A phenylalanine on a β-strand, offering a partner both its aromatic ring and its polar backbone, marks the binding site on this target, an OmpA-like peptidoglycan-associated outer membrane protein from Acetobacteraceae.

The target sequence is: MRRRMLLTAAAPLILAGCESFNNLTGRRLEDEPVDVVFFTIDGDTLDDAGRAVVQGAARGAARHPYARVNVFGYAGPAGGVAFNRELSDRRARHVADLLREAGVAGDRIFVVPRGPVPFEAAPIESRRVEIRLARQ

The starting binder, a helical miniprotein of 81 residues, is: DEIEKEIEKYYKLSKKRYVEFRQAINEGKPEEEIKELRSKLKASLSKAIKLLKSVSSPDSKHLSKLNLLKVIAPDVKELTK

Co-folded model of the target and the binder:
């Protein structure tokens, strides 16, 4: 019978001394980054670098299987509001599909289209999706 | 780390130059000025991308910056045609 000691599961501080220490990769949920991907003007699909960001976000989601994965879609302010709302939704759904393909359970993924937002320095800053892990 | 400082320098410079380049086009600046702005932008953009690709273990922020710069690059080429 090879039941590993599950001390790590029962003691979040595992302490330091056991699985967490051996790994030192026990990231806390609050330490996970907000993962951001950017799109071409009017685009709703990602290039290879953007897909790599999503793969990293999926690994973050796997480290925290109890967290929800919020996918916020954005679009630039130029153009019609309805168009940009739909674009932000398509961007977020594309990222959600990639997260699912990378192994994130679909019931953990929440698509939140935010529509048009202003940018600070460059219009590309509004053409984005943010992936945020949240407690739930 | 020296390479992280270089990445941040050229990433920010590329975003700034992209705005300047597009603004000059929108304002109808002389062709000579637009050509100079484009050349400076391409130089910093190429440097930033090269630096980011040289990172052996890129994190989420590295990949996000590379993603943004690679989205900008076609814009620069398209506007030069």
């Amino acid at each position: 019978m090879r039941r590993r000691m599950l001390l790590t599961a029962a003691a979040p501080l595992i302490l330091a001394g056991c699985e967490s220490f051996n790994n030192l990769t026990g990231r806390r949920l609050e330490d996970e980054p907000v993962d951001v991907v950017f799109f071409t003007i009017d685009g709703d699909t990602l290039d290879d670098a953007g897909r790599a960001v999503v793969q990293g976000a999926a690994r973050g989601a796997a480290r925290h299987p109890y967290a929800r994965v919020n996918v916020f879609g954005y679009a630039g302010p130029a153009g019609g509001v309805a168009f940009n709302r739909e674009l932000s939704d398509r961007r977020a759904r594309h990222v959600a599909d990639l997260l699912r393909e990378a192994g994130v359970a679909g019931d953990r993924i929440f698509v939140v289209p935010r529509g048009p937002v202003p940018f600070e320095a460059a219009p590309i800053e509004s053409r984005r999706v943010e992936i945020r892990l949240a407690r739930q | 780390d020296e390479i992280e400082k270089e990445i941040e320098k050229y990433y920010k410079l590329s975003k700034k130059r992209y705005v300047e380049f597009r603004q000059a086009i929108n304002e109808g600046k002389p062709e000579e000025e637009i050509k100079e702005l484009r050349s400076k932008l391409k130089a910093s953009l190429s440097k930033a991308i090269k630096l980011l690709k040289s990172v052996s273990s890129p994190d989420s922020k590295h990949l996000s910056k590379l993603n943004l710069l690679k989205v900008i690059a076609p814009d620069v080429k398209e506007l030069t045609k």

All structures and binding effects described here are predicted by computation, and none has been measured.

The binder's third helix supplies most of the interface. Its S64 and N67 hydrogen-bond to the backbone of target V36 and F38, respectively, while its L68 and V71 rest against target I124. From the first helix, K15 forms a salt bridge with target E125. Each design mutates the best binder so far, called the parent sequence, and is compared with it.

The mutation R22->Y gives a higher predicted affinity. Arginine at this position in the first helix has no lasting partner, whereas tyrosine lies against target A122 and P123. Binder Y18 also gains contact with target I124, and binder V71 with target F38, although binder V19 leaves target A122. Aromatic rings often stack well on proline, which may explain the gain. Y22 enters the parent sequence.

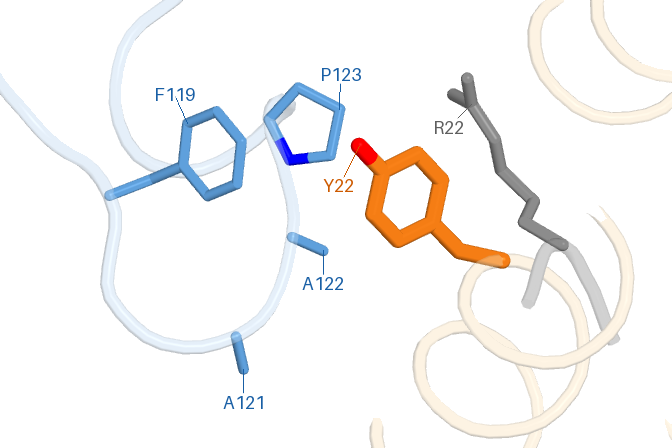
R22->Y is shown near target F119, A121, A122 and P123, with the old side chain gray, the new one orange and target residues blue. Each close-up shows one of several predicted models, with close polar atoms joined by dashes; only those that persist from model to model count as bonds in the text.

The design Y22->F + L63->R + V71->Y + D75->E is inferior by the score. F22 loses the tyrosine's packing, and R63 brings a positive charge close to target R59. Y71 hydrogen-bonds to target D47 but lacks valine's contact with target I124, and binder N67 loses its own bond to D47. E75 preserves a salt bridge with target R127. Several of these changes could be costly, so no single mutation can be blamed.

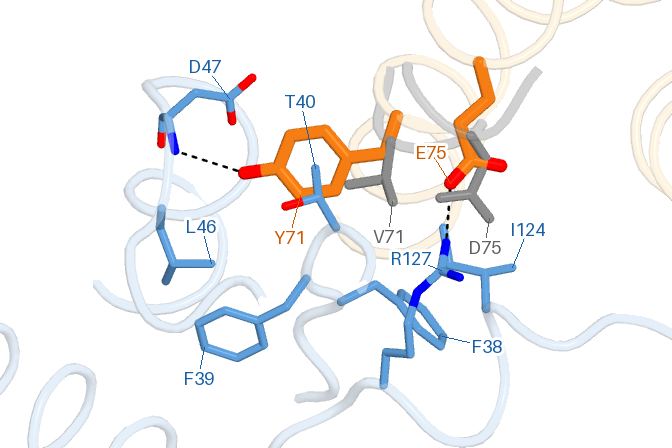
V71->Y + D75->E is shown with target F38, T40, D47, I124 and R127.

With N67->I, predicted affinity is much lower. The parent's asparagine hydrogen-bonds to the backbone of target F38 and to target D47, while fitting against target F38, A49 and G50. Isoleucine's side chain can form neither bond and would probably leave a backbone group covered but unpaired. This remains an inference, because the mutant cannot be placed reliably on the target.

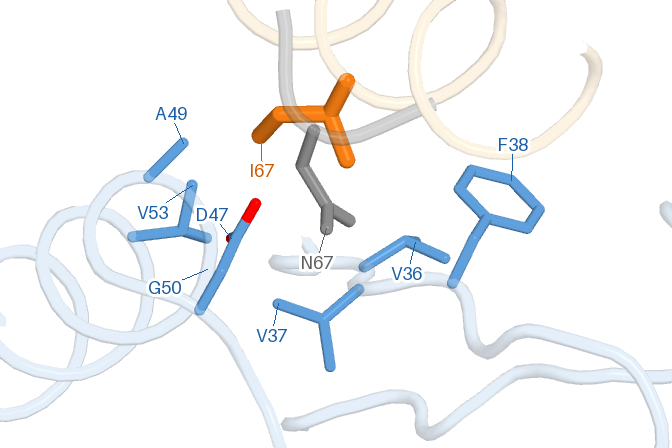
N67->I is shown among target F38, D47, A49 and G50.

D75->Y lowers the predicted affinity. Aspartate, late in the third helix, pairs with target R127, whereas tyrosine only grazes target T40 and I41. The ring apparently finds too little packing to repay the lost salt bridge.

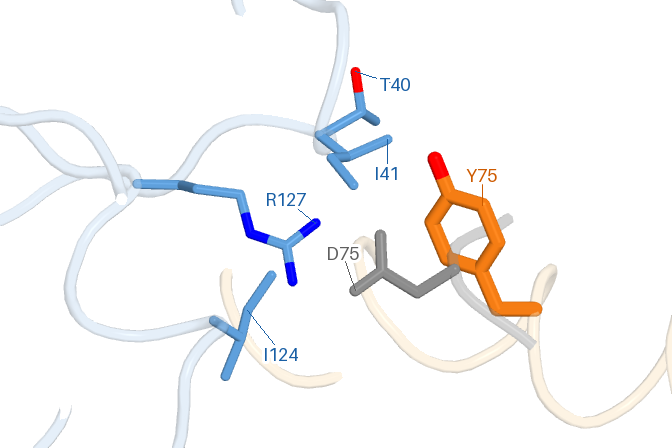
D75->Y appears beside target T40, I41 and R127.

D75->E leaves predicted affinity essentially unchanged. Glutamate is one methylene longer than aspartate and still pairs with target R127. Taken with the tyrosine result, this suggests that charge matters more here than exact reach. The parent sequence keeps D75.

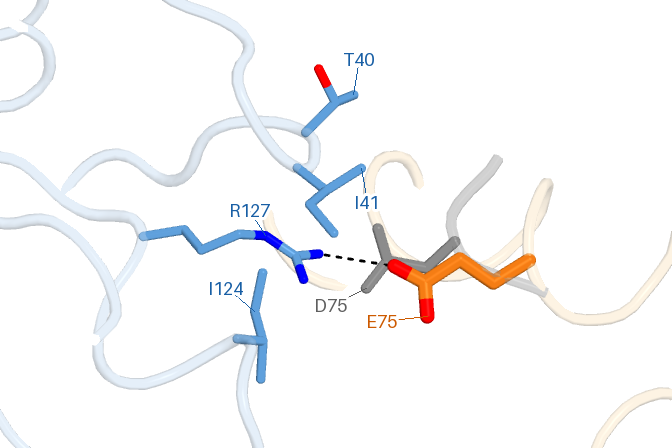
D75->E appears beside target T40, I41 and R127.

The Y22->L design is inferior by the score. Leucine touches target P123 but not A122, and the neighboring contacts revert: binder V19 returns to target A122, while binder Y18 and V71 lose target I124 and F38, respectively. Hydrophobicity alone seems insufficient to replace tyrosine's broad, flat ring.

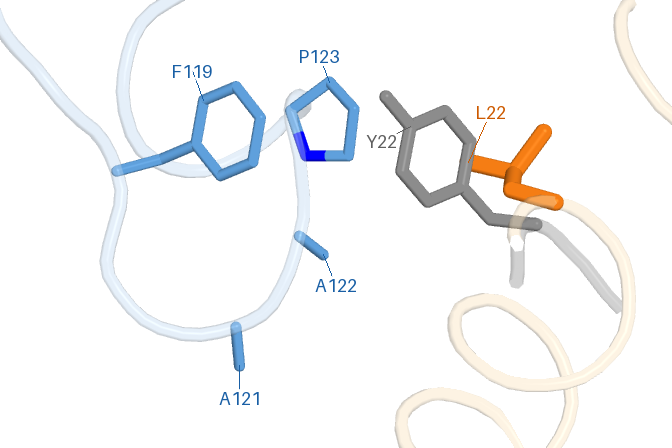
Y22->L is drawn with target F119, A121, A122 and P123.

Predicted affinity is far lower for S64->D + N67->L + L68->V + D75->N. No dependable model of the complex emerges, so the new contacts are unknown. The mutations replace both side chains that bond to the backbone of the target strand, shorten one that rests on target F38 and I124, and remove the charge facing target R127. Leucine at 67 may share isoleucine's difficulty, but its effect is not isolated.

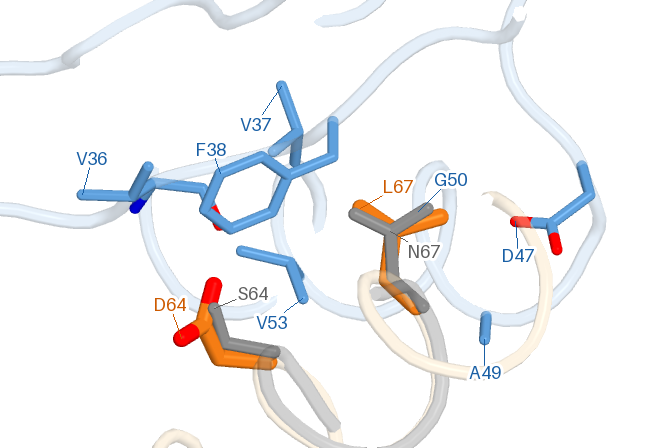
S64->D + N67->L is shown near target V36, F38 and D47, with the variant superimposed on the parent's pose.

N67->T is about level with the parent sequence by the score. Threonine retains the hydrogen bond to the backbone of target F38 and sits against target V37 and A49, but makes no bond to target D47. Threonine and isoleucine are both β-branched, so their contrasting outcomes point to the hydroxyl and its backbone bond as the useful feature. The bond to D47 appears dispensable. N67 stays.

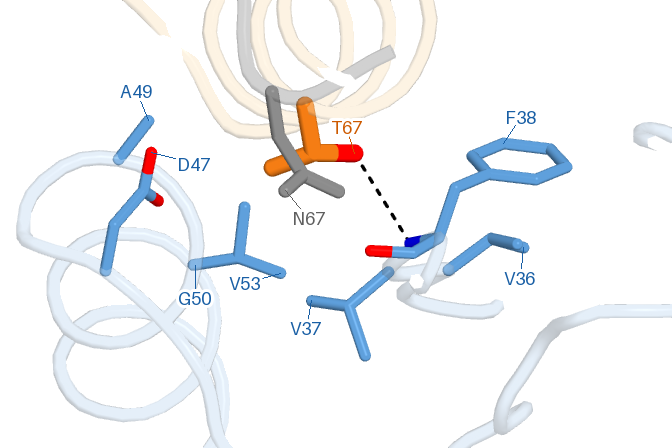
N67->T is shown among target V37, F38, D47 and A49.

For S60->T, predicted affinity is higher. In the parent, serine only brushes target P33, D35 and V53. Threonine hydrogen-bonds to target D35 and fits against both that residue and target G56, while binder L63 gains contact with target V53. The added methyl group plausibly fills a small space and steadies the hydroxyl. T60 is carried forward with Y22.

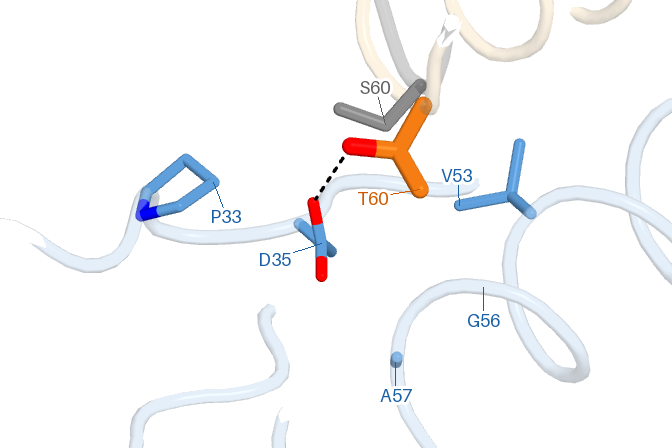
S60->T is drawn with target P33, D35, V53 and G56.

V19->K makes no appreciable difference to predicted affinity. Either side chain rests on target A121, lysine presumably through its hydrocarbon stem, and the new charge finds no partner. The parent sequence retains valine at this position in the first helix.

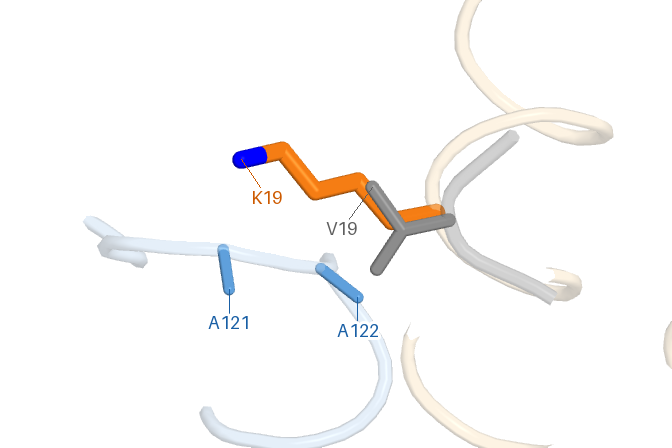
V19->K appears next to target A121 and A122.

The combination Y22->M + N67->Y + V71->L + P74->Y is greatly inferior by the score. In the parent, Y22 meets target P123, N67 bonds to the target strand, V71 lies across target F38, F39, T40 and I124, and P74 touches target T40. Three larger side chains on the third helix may crowd this surface, but the mutant's placement is too uncertain to establish a cause.

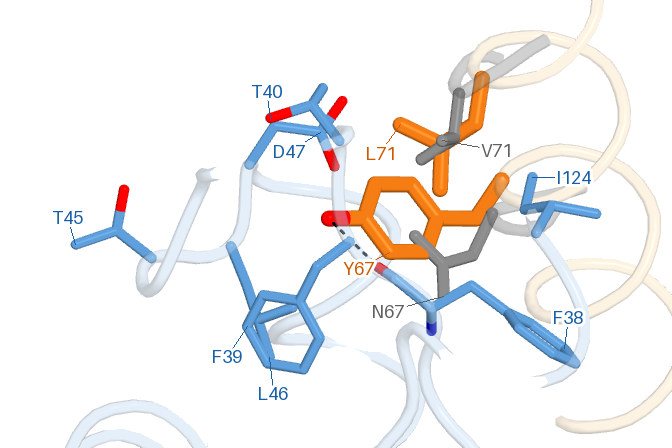
N67->Y + V71->L is shown with target F38, F39, T40, D47 and I124.

With L63->Y, predicted affinity stays about the same. Leucine contacts target A52 and V53, whereas tyrosine contacts A49 and A52 on the same target helix. Binder T60 picks up target V53 but loses target D35 and G56. The larger residue seems to redistribute contacts without net benefit, and L63 remains.

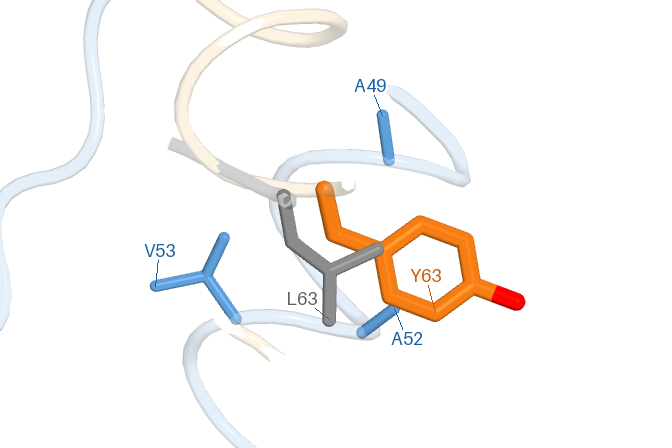
L63->Y is drawn against target A49, A52 and V53.

N67->Q has a lower predicted affinity than the parent sequence. Glutamine still bonds to the backbone of target F38 and touches target V37, A49, G50 and V53, but no longer bonds to target D47. Binder T60 and S64 also lose their hydrogen bonds to target D35 and V36. Since threonine does without the D47 bond, the likelier cost is that the longer side chain displaces its neighbors along the helix.

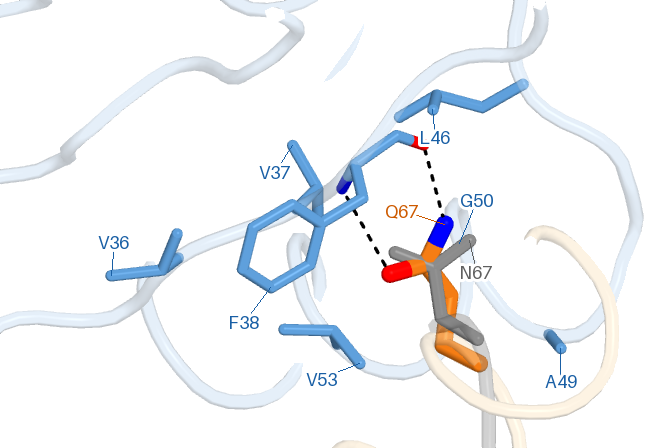
N67->Q is shown among target V36, V37, F38, A49, G50 and V53.

A much lower predicted affinity follows from N67->D. Aspartate has nearly the shape of asparagine and keeps a modelled bond to the backbone of target F38, but it puts a negative charge beside target D47. Binder T60 loses its hold on target D35 and G56. Repulsion between the carboxylates is a likely cause, and a new salt bridge from binder K70 to target D47 does not make up the loss.

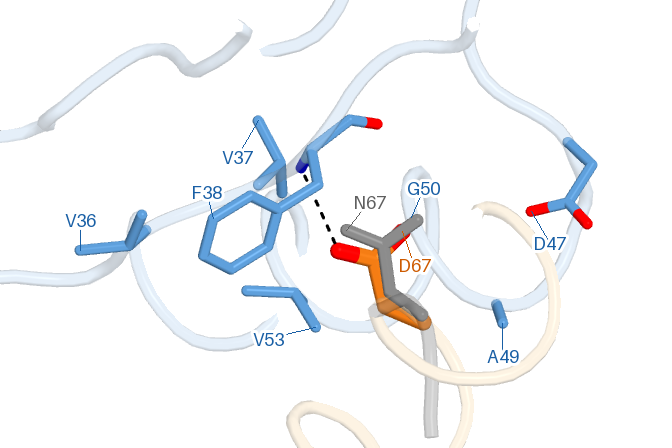
N67->D is shown among target F38, D47, A49 and G50.

By the score, Y22->W is inferior. Tyrosine in this parent rests on target P123, and tryptophan reaches target F119 as well. However, binder T60 no longer packs against target D35, nor binder L63 against target V53. The bulkier ring may gain its local contact at the expense of the third helix's fit.

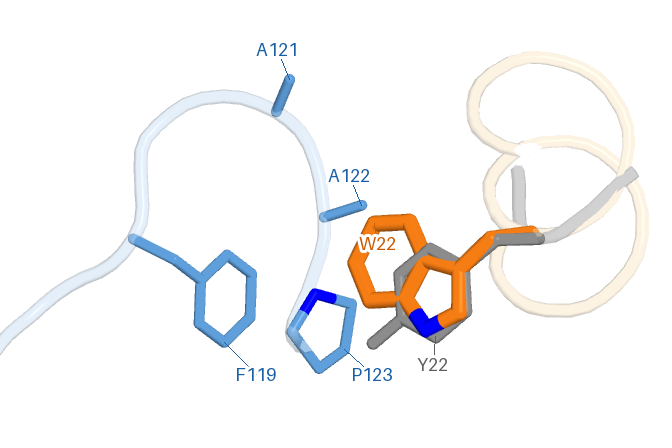
Y22->W is drawn with target F119, A122 and P123.

The design I25->L + L68->Y + L69->A + I72->A is superior by the score. Y68 covers target F38 and I124, as leucine does in the parent. Binder positions 25 and 69 have no persistent target contact before or after, and position 72 only skims target I124 in either form. Binder Y18 gains contact with target P123. An aromatic ring at 68 or a resettling of the helices could help, but the contacts do not single out a cause. All four mutations join the parent sequence.

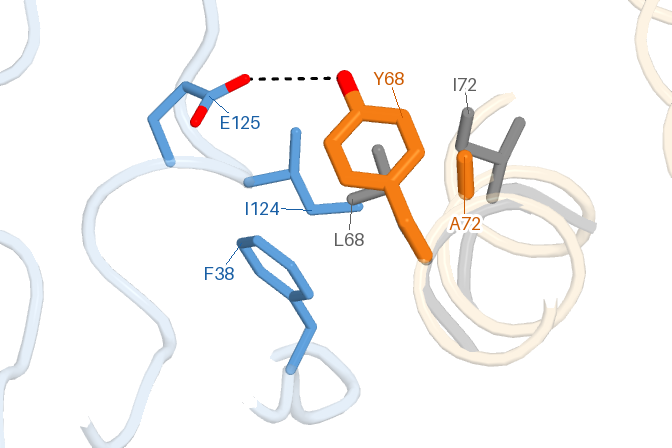
L68->Y + I72->A appears beside target F38, I124 and E125.

For K15->D + Y18->L + Y22->H + K70->L, predicted affinity is far lower. D15 loses the salt bridge to target E125. L18 retains only target A122 from tyrosine's spread across A122, P123 and I124, and H22 keeps target P123 while trading F119 for A122. Position 70 remains marginal to the interface, and binder E78 leaves target I41. The first helix's losses of charge pairing and aromatic packing probably contribute, in unknown shares.

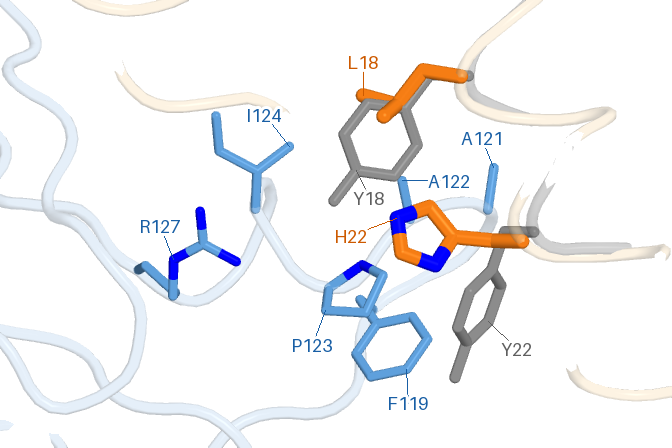
Y18->L + Y22->H is shown with target F119, A122, P123 and I124.

L25->K + T60->S + K61->E + Y68->L proves inferior by the score. S60 gives up threonine's hydrogen bond to target D35 and its close packing, while L68 still meets target F38 and I124. Neither K25 nor E61 holds a target contact. Binder Y18, L63 and V71 lose target P123, V53 and I124, respectively, although the V71 backbone gains a bond to target R127. The result agrees with the earlier advantage of threonine at 60, but the other mutations may also matter.

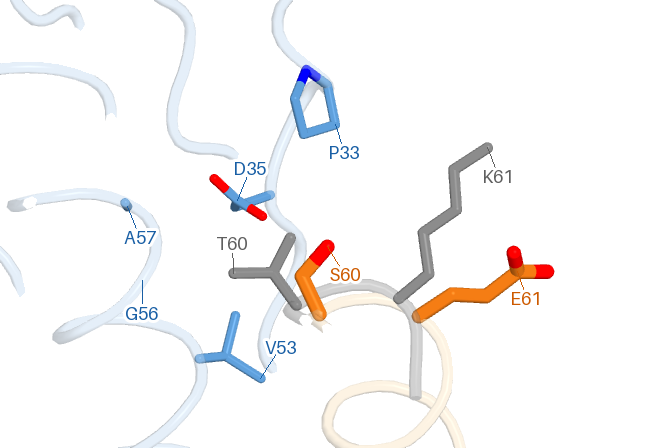
T60->S + K61->E is drawn with target P33, D35, V53 and G56.

The best design overall is therefore R22->Y + I25->L + S60->T + L68->Y + L69->A + I72->A. Its predicted affinity is much higher than that of the starting binder, and its interface is modelled with confidence.

Its sequence is: DEIEKEIEKYYKLSKKRYVEFYQALNEGKPEEEIKELRSKLKASLSKAIKLLKSVSSPDTKHLSKLNYAKVAAPDVKELTK

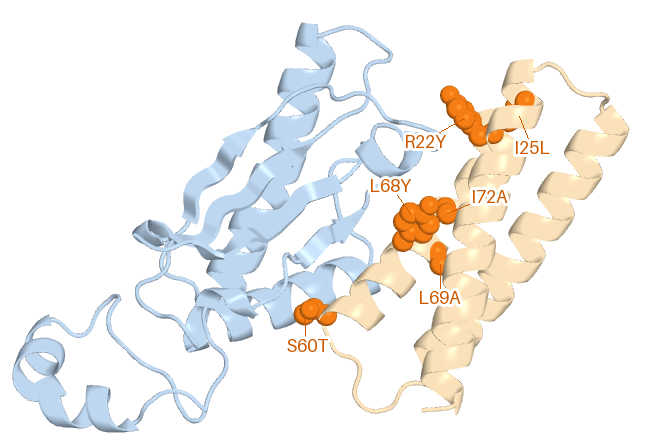
The whole complex is shown with the target pale blue, the binder pale orange and the side chains that differ from the start as orange spheres.

Against this target, the predictions favor a helix that presents compact, neutral polar side chains to the strand running from target D35 to F38. Threonine at binder position 60 engages target D35, serine at 64 bonds to the backbone of target V36, and asparagine or threonine at 67 bonds to that of target F38. Position 67 appears especially demanding: extra length is costly, and a nonpolar or acidic side chain far more so. Beside these bonds, binder Y68 and V71 cover target F38 and I124, although the evidence for Y68 comes only from combined mutations.

On the first helix, the predictions favor tyrosine at 22 over arginine, leucine or tryptophan, with binder Y18 sharing the patch around target P123. They also favor complementary charges, with aspartate or glutamate at 75 for target R127 and, less directly tested, lysine at 15 for target E125. Binder positions 19 and 63 tolerate some variation. The changes to avoid are those that break these salt bridges, place a negative charge beside target D47, or add bulk that disturbs contacts elsewhere along the interface.